# A minibinder against a Cutibacterium NUDIX domain-containing protein

The binder covers a patch of strands on a NUDIX domain-containing protein from Cutibacterium, along with neighbouring loops and helical segments. This surface mixes hydrophobic side chains with polar and charged ones.

Target sequence: MDMKAKGIRVRAAGIMRTPEGILLQRKQGDKVWALPGGRVEIGERTAEALVREFDEEFGLRITVGERVAVLENLFSHRGVEFHSIEFYYHVTPTVSLIEGITTQESDLETEFWTPKCGLEVRPVQCVELLRRGW

Starting minibinder, 81 residues: GSEERERRFAAQRTPEGKRATQRLRELLNRVARSRDPAEKARLLGEAQRVVEEEGDAIPPLTLYLYRMLVPAFALEMAAAQ

The two are predicted to dock like this:
């Protein structure tokens, strides 16, 4: 097992709390869930990446609030080792007016996390962030 | 349970489920942009029918946006009187 991904990545992710729970996402076929977000690109701050990812993935404009954690996420997938530095923020939808919602939406599956939902979340360190956000 | 959740995901991926989701988001945008209370009420009625008929094929995030906007619109109409 000596294969490694092409370097360490930086990811930004958001905790969007609603009365129904905290938003999670996954790709079709995956068994585990994650807080929504994505890779930070060269020239972006982490909050900017998060705004872009919510727009691209959900057609949803957000306001980025407090950064609540920075986590290291080390995992293997299909024999490849990955290493991610991840910045976690509270986020809220900017939906008071027209510009907060678009018609575009990704094919990602979504669900709301609750303490008893039974959904498996990765990285496991996020479970404490979810409980604090509940 | 888990089987019901997977059925909802499958429904969401069908062309019908995707069209329902797109239709609901379009209706919500039109409600937000309208300045006519009668038009807003009609559009919300259409949105309600989409949710009642196709809700299992609509992702939870989009349903949440609908549920959040309905009370906000009702307050706007009450204040306009």
């Amino acid at each position: 097992m000596d294969m490694k991904a092409k370097g360490i990545r930086v990811r930004a992710a958001g905790i969007m709390r609603t009365p129904e729970g905290i938003l999670l996402q996954r790709k079709q076929g995956d068994k585990v869930w994650a807080l929504p977000g994505g890779r930070v690109e060269i020239g972006e701050r982490t909050a900017e990446a998060l705004v872009r990812e919510f727009d691209e993935e959900f057609g949803l404009r957000i306001t980025v609030g407090e950064r609540v954690a920075v986590l290291e996420n080390l995992f293997s997938h299909r024999g490849v080792e990955f290493h991610s530095i991840e910045f976690y923020y509270h986020v809220t939808p900017t939906v008071s007016l027209i510009e907060g919602i678009t018609t575009q939406e990704s094919d990602l599956e979504t669900e709301f996390w609750t303490p008893k939902c039974g959904l498996e979340v990765r990285p496991v360190q996020c479970v404490e962030l979810l409980r604090r956000g509940w | 349970g888990s089987e019901e959740r997977e059925r909802r995901f499958a429904a969401q991926r069908t062309p019908e489920g995707k069209r329902a989701t797109q239709r609901l988001r379009e209706l919500l945008n039109r409600v937000a942009r309208s300045r006519d209370p009668a038009e807003k009420a009609r559009l919300l009625g259409e949105a309600q029918r989409v949710v009642e008929e196709e809700g299992d094929a609509i992702p939870p995030l989009t349903l949440y946006l609908y549920r959040m906007l309905v009370p906000a619109f009702a307050l706007e109409m009450a204040a306009a009187q």

All structures and binding effects here are computed, and none is measured. Each variant is compared with the parent sequence, the best design up to that point. Residues belong to the binder unless marked as the target's.

## L61K and Y64W

Looking at L61K and Y64W, the predicted binding verdict is strongly unfavorable. In the parent's helix 4, L61 rests against target L23, F58 and L60, and Y64 against target T18 and F112. The variant has no reliable placement, possibly because charge and extra bulk fit this hydrophobic patch poorly.

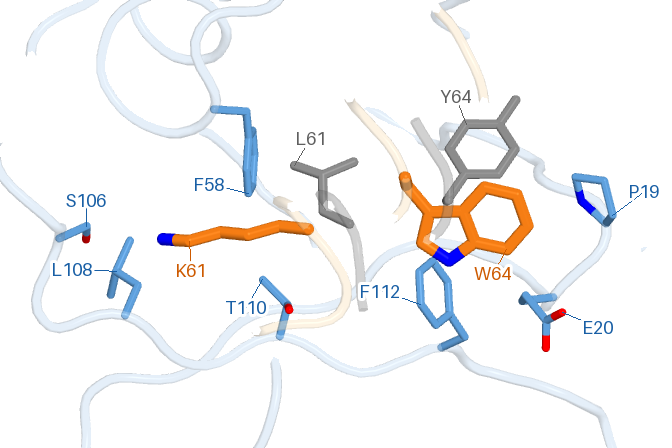
L61K and Y64W near target F58 and F112, with old side chains gray, new ones orange and target residues blue. In every panel, a dashed line is a polar contact in that particular model; the text goes by what most predictions agree on, which may be fewer bonds.

## R5G, R8N and R33I

With R5G, R8N and R33I, predicted binding weakens. Both helix 1 arginines give up salt bridges to target E111, and position 33 in helix 2 leaves target I98. Any of these losses could contribute.

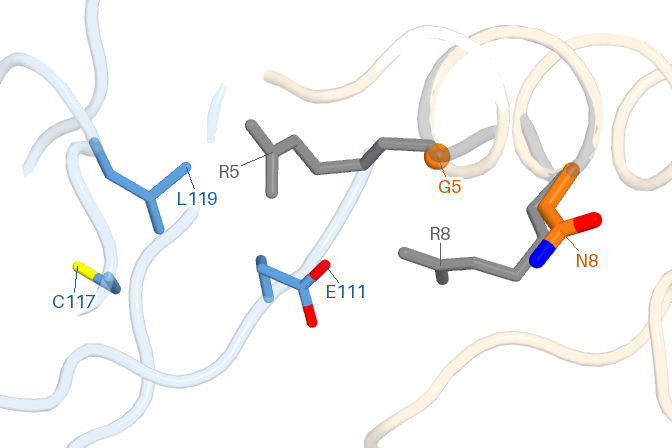
R5G and R8N beside target E111, C117 and L119.

## L61F, Y64N and M68E

The computed change in binding for L61F, Y64N and M68E is a large decrease. No dependable bound arrangement emerges. M68 has no stable contact in the parent, so disturbed packing at 61 and 64 is plausible, though the added charge may also matter.

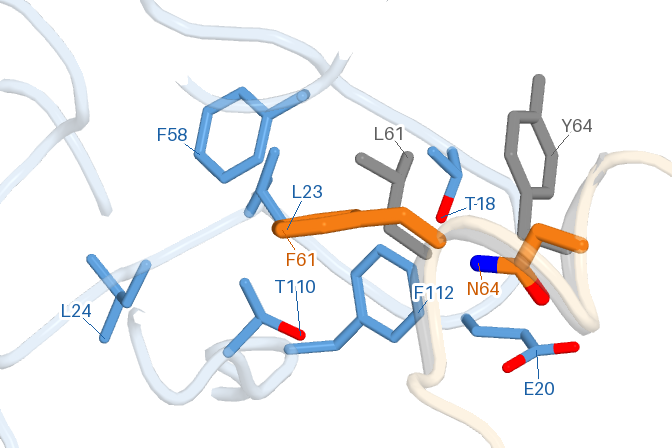
L61F and Y64N overlaid on the parent's pose, near target L23, F58 and F112.

## F9W, P59H and M68L

For F9W, P59H and M68L, the predicted verdict is strongly unfavorable. W9 keeps the phenylalanine's partners and adds target T110 and E111, loop residue 59 moves from target E105 to T110, and L68 reaches target P93. However, the binder shifts and R5, E6 and K18 lose salt bridges, which may outweigh the gains.

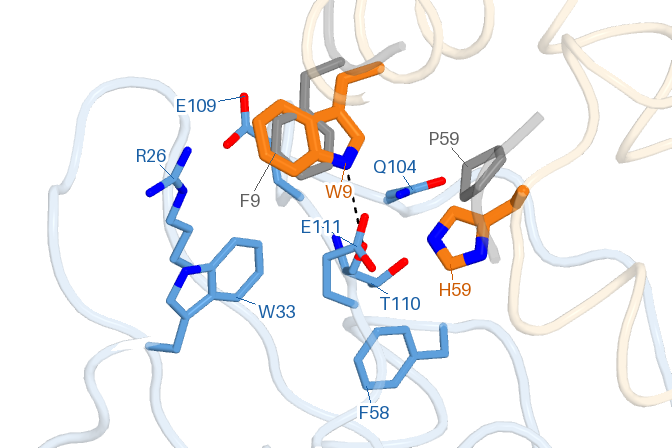
F9W and P59H with target R26, W33 and T110.

## R5M, F9T and P60Q

With R5M, F9T and P60Q, modelled binding weakens. M5 preserves packing but cannot form a salt bridge with target E111, and the smaller T9 loses target R26 and W33. In helix 4, Q60 trades target T110 for E111.

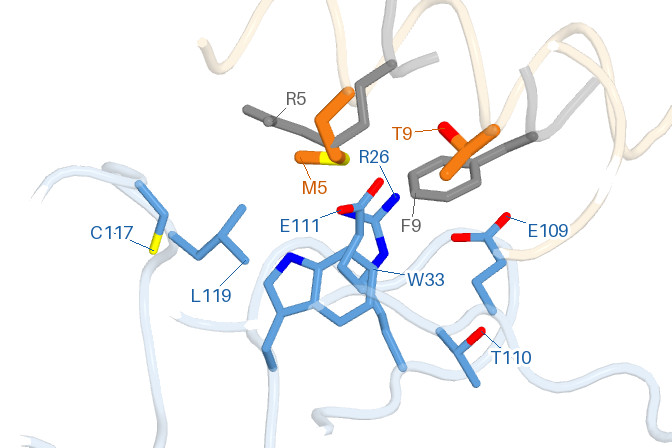
R5M and F9T near target W33, E111 and L119.

## R5I and E6K

Expected binding decreases for R5I and E6K. I5 only grazes target E111 and L119, and reversing the charge at 6 removes the salt bridge to target R26. Helix 1 probably suffers from the lost charge pairing.

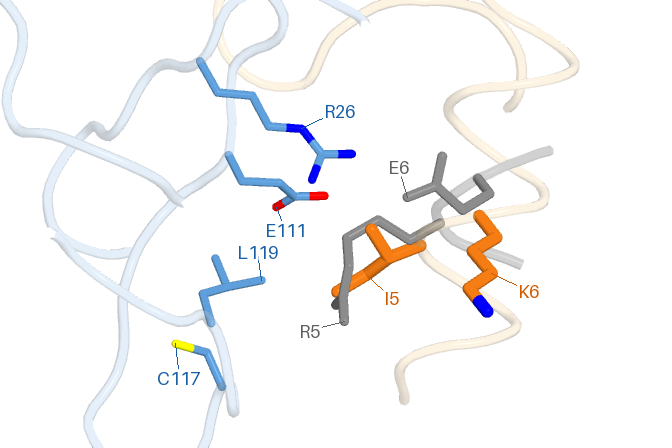
R5I and E6K beside target R26, E111 and L119.

## R13N and P60D

Looking at R13N and P60D, the computed verdict is unfavorable. N13 forfeits the salt bridge to target E109. D60 loses the proline's contact with target T110 and puts a negative charge near target E111, where repulsion is likely.

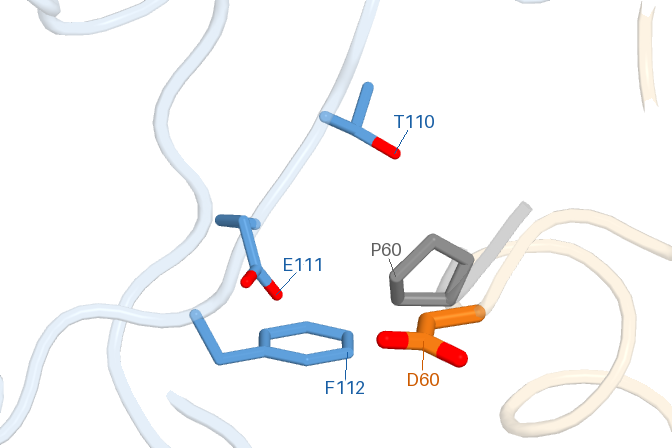
P60D next to target T110, E111 and F112.

## R5K and T21L

With R5K and T21L, predicted binding drops. K5 stays positive yet no longer pairs with target E111, suggesting that arginine's reach or shape matters. In helix 2, position 21 loses only a faint contact with target E105.

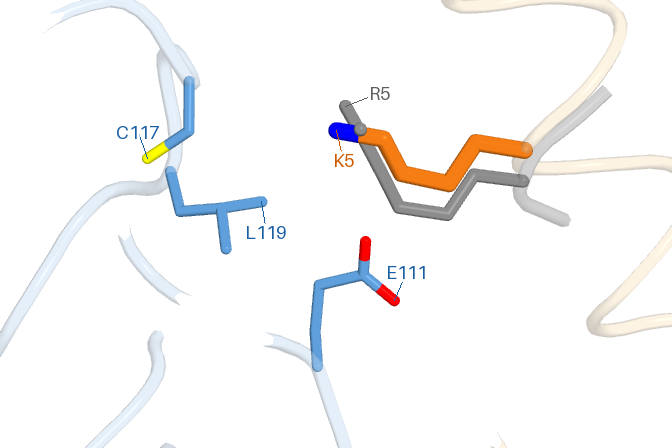
R5K near target E111, C117 and L119.

## N29V, M68F and L69D

The modelled effect of N29V, M68F and L69D is a decrease in binding. V29 loses the hydrogen bond to the backbone of target I101 and gains little packing. F68 finds no lasting partner, while D69 brings a probably unwelcome charge near hydrophobic target V95 and L97.

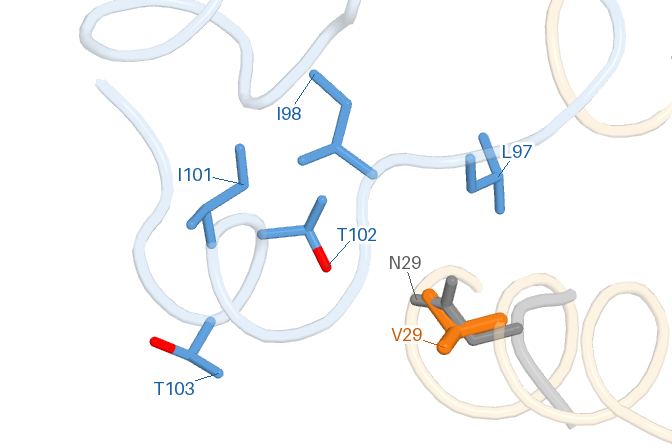
N29V with target L97, I101 and T103.

## F9K and P71K

For F9K and P71K, the predicted verdict is favorable, and both swaps enter the parent sequence. F9 lies against target R26, W33 and E109. K9 keeps target W33, hydrogen bonds to the backbone of target T110 and takes over R5's salt bridge with target E111. Lysine's long chain and charged tip seem to suit this site. K71 makes no stable contact, but neither swap is tested alone.

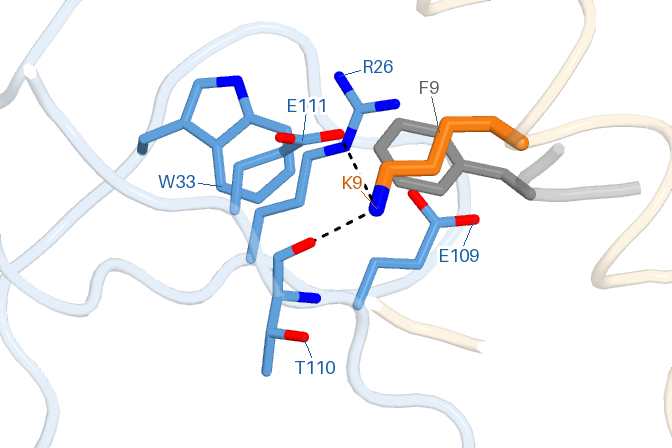
F9K among target W33, T110 and E111.

## Q22R and Y64F

With Q22R and Y64F, predicted binding holds steady, and the parent sequence stays. R22 gains a salt bridge to target E105. F64 retains target T18, P93 and F112 and adds target M16. The tyrosine hydroxyl looks dispensable, unless the swaps offset each other.

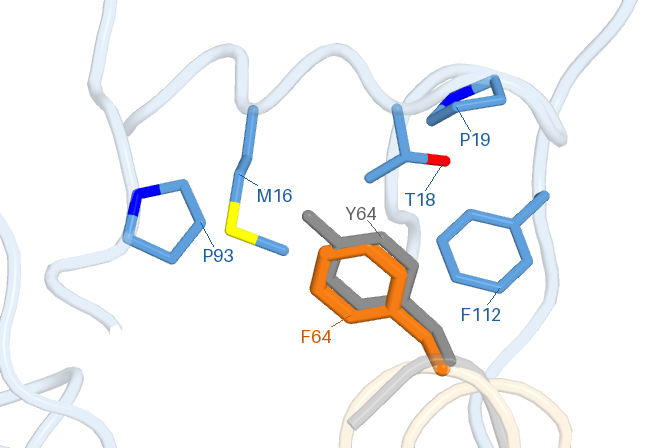
Y64F beside target M16, T18, P93 and F112.

## Y64S and M68L

Computed binding falls sharply for Y64S and M68L. S64 hydrogen bonds to target E20 but loses target T18 and P93, while L68 keeps target V95 and adds target P93. Neither gain appears to replace the aromatic ring.

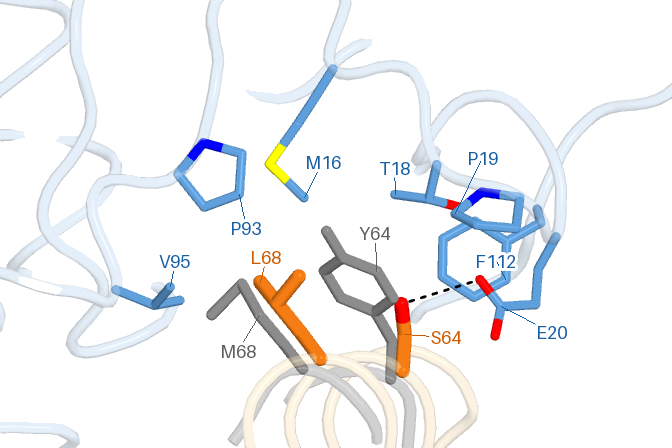
Y64S and M68L near target T18, E20, P93 and V95.

## E6Y and R13D

Looking at E6Y and R13D, the modelled verdict is strongly unfavorable. Y6 loses a marginal contact with target R26, and D13 loses target Q28 and the salt bridge to target E109. The binder shifts and R5 loses its contacts, perhaps because the acidic strand repels the aspartate.

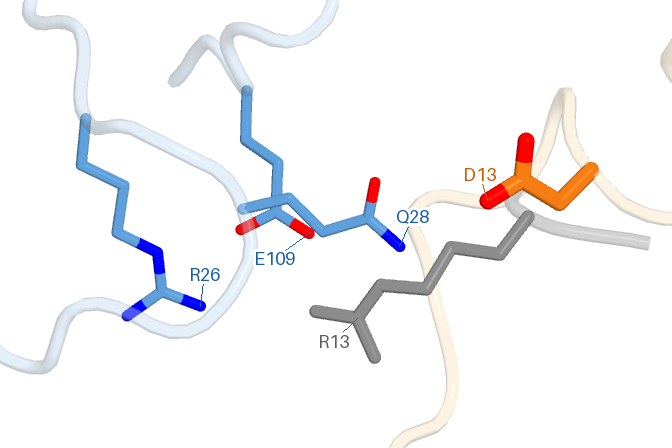
R13D with target R26, Q28 and E109.

## T21N, Q22R and N29I

With T21N, Q22R and N29I, predicted binding improves, and all three carry forward. Position 29 moves from target L97 onto target loop residues I101, T102 and T103, and R25 gains a hydrogen bond to the backbone of target T102. N21 has no lasting contact and R22 only brushes target E105, so loop packing is the likeliest explanation, though it is not isolated.

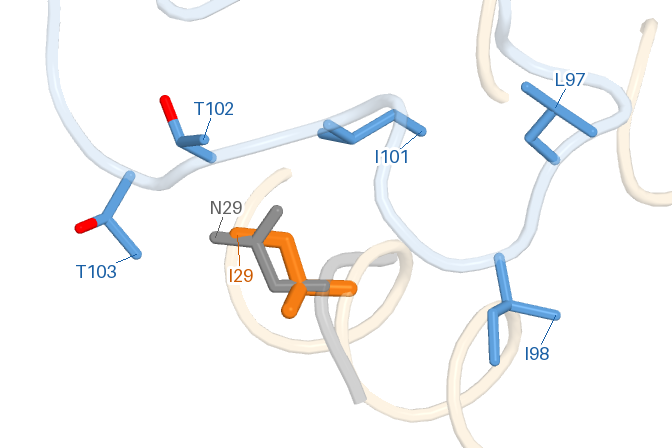
N29I alongside target I101, T102 and T103.

## R25Q and L61S

The expected change for R25Q and L61S is a large loss of binding. In the parent, R25 hydrogen bonds to the backbone of target F58, G59 and T102, while L61 sits against target L23, F58 and T110. The variant cannot be placed reliably, plausibly because both anchors are shortened together.

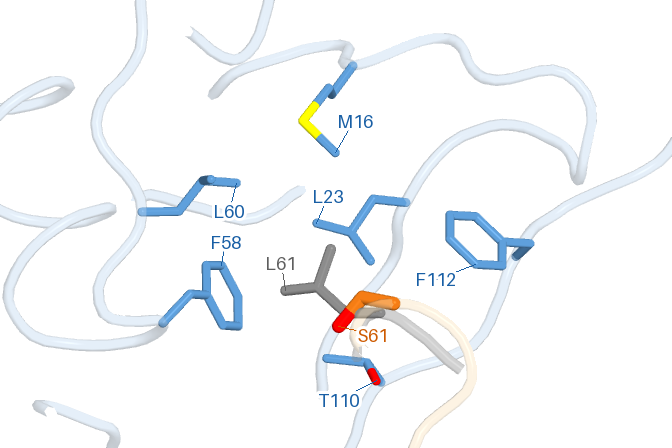
L61S superimposed on the parent's pose, near target L23, F58 and T110.

## A32K and P60V

For A32K and P60V, the predicted verdict is unfavorable. K32 meets target S96 instead of I98, perhaps fitting less well than a small nonpolar residue. V60 keeps the proline's partners, but neighbouring L61 loses target T110.

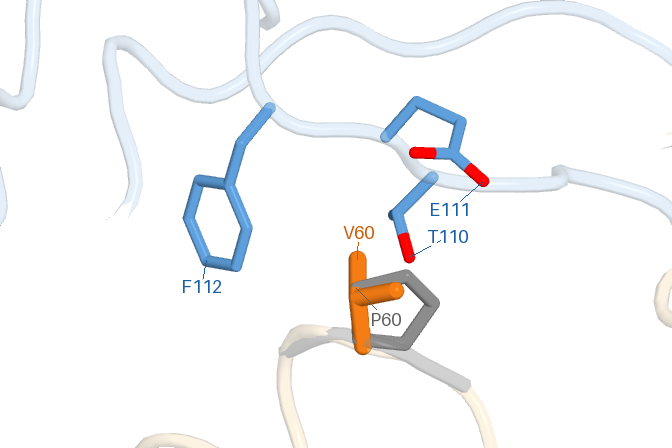
P60V against target T110, E111 and F112.

## I29F and A72D

With I29F and A72D, computed binding improves, and both swaps are kept. F29 stays on target T102 and T103 but leaves target I101, D72 newly skims target I98, and R25 adds a hydrogen bond to the backbone of target Q104. That bond may help, but the contacts do not clearly explain the gain.

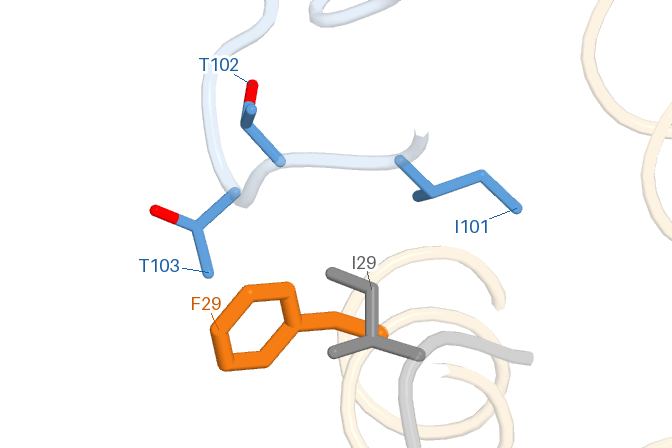
I29F beside target I101, T102 and T103.

## The resulting design

The best design carries F9K, T21N, Q22R, N29F (by way of isoleucine), P71K and A72D. It is predicted to bind far better than the start, with a confidently modelled interface.

Final sequence: GSEERERRKAAQRTPEGKRANRRLRELLFRVARSRDPAEKARLLGEAQRVVEEEGDAIPPLTLYLYRMLVKDFALEMAAAQ

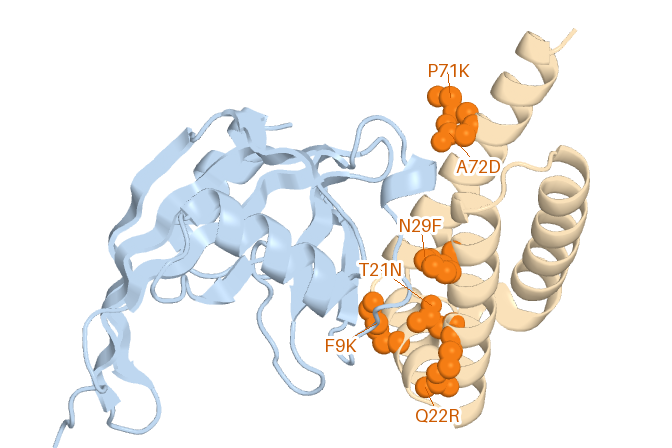
The final complex, with the target pale blue, the binder pale orange and side chains that differ from the start as orange spheres.

## What this target wants from a binder

Every variant combines swaps, so preferences at single positions are inferences.

On helix 1, the predictions favor long, positive side chains: R5 against target E111 and L119, K9 between target W33 and E111, and R13 paired with target E109. On helix 2, they favor R25 for hydrogen bonds to the target backbone, a hydrophobic residue larger than valine at 29, and a small A32 against target I98.

On helix 4, they favor P60 against the target's strand, L61 against target L23 and F58, and tyrosine or phenylalanine at 64 against target T18 and F112. Every variant that replaces L61 lacks a reliable pose.

The predictions disfavor acidic residues at 13 or 60, small polar residues at 64, and charge at hydrophobic contacts such as 61 and 69.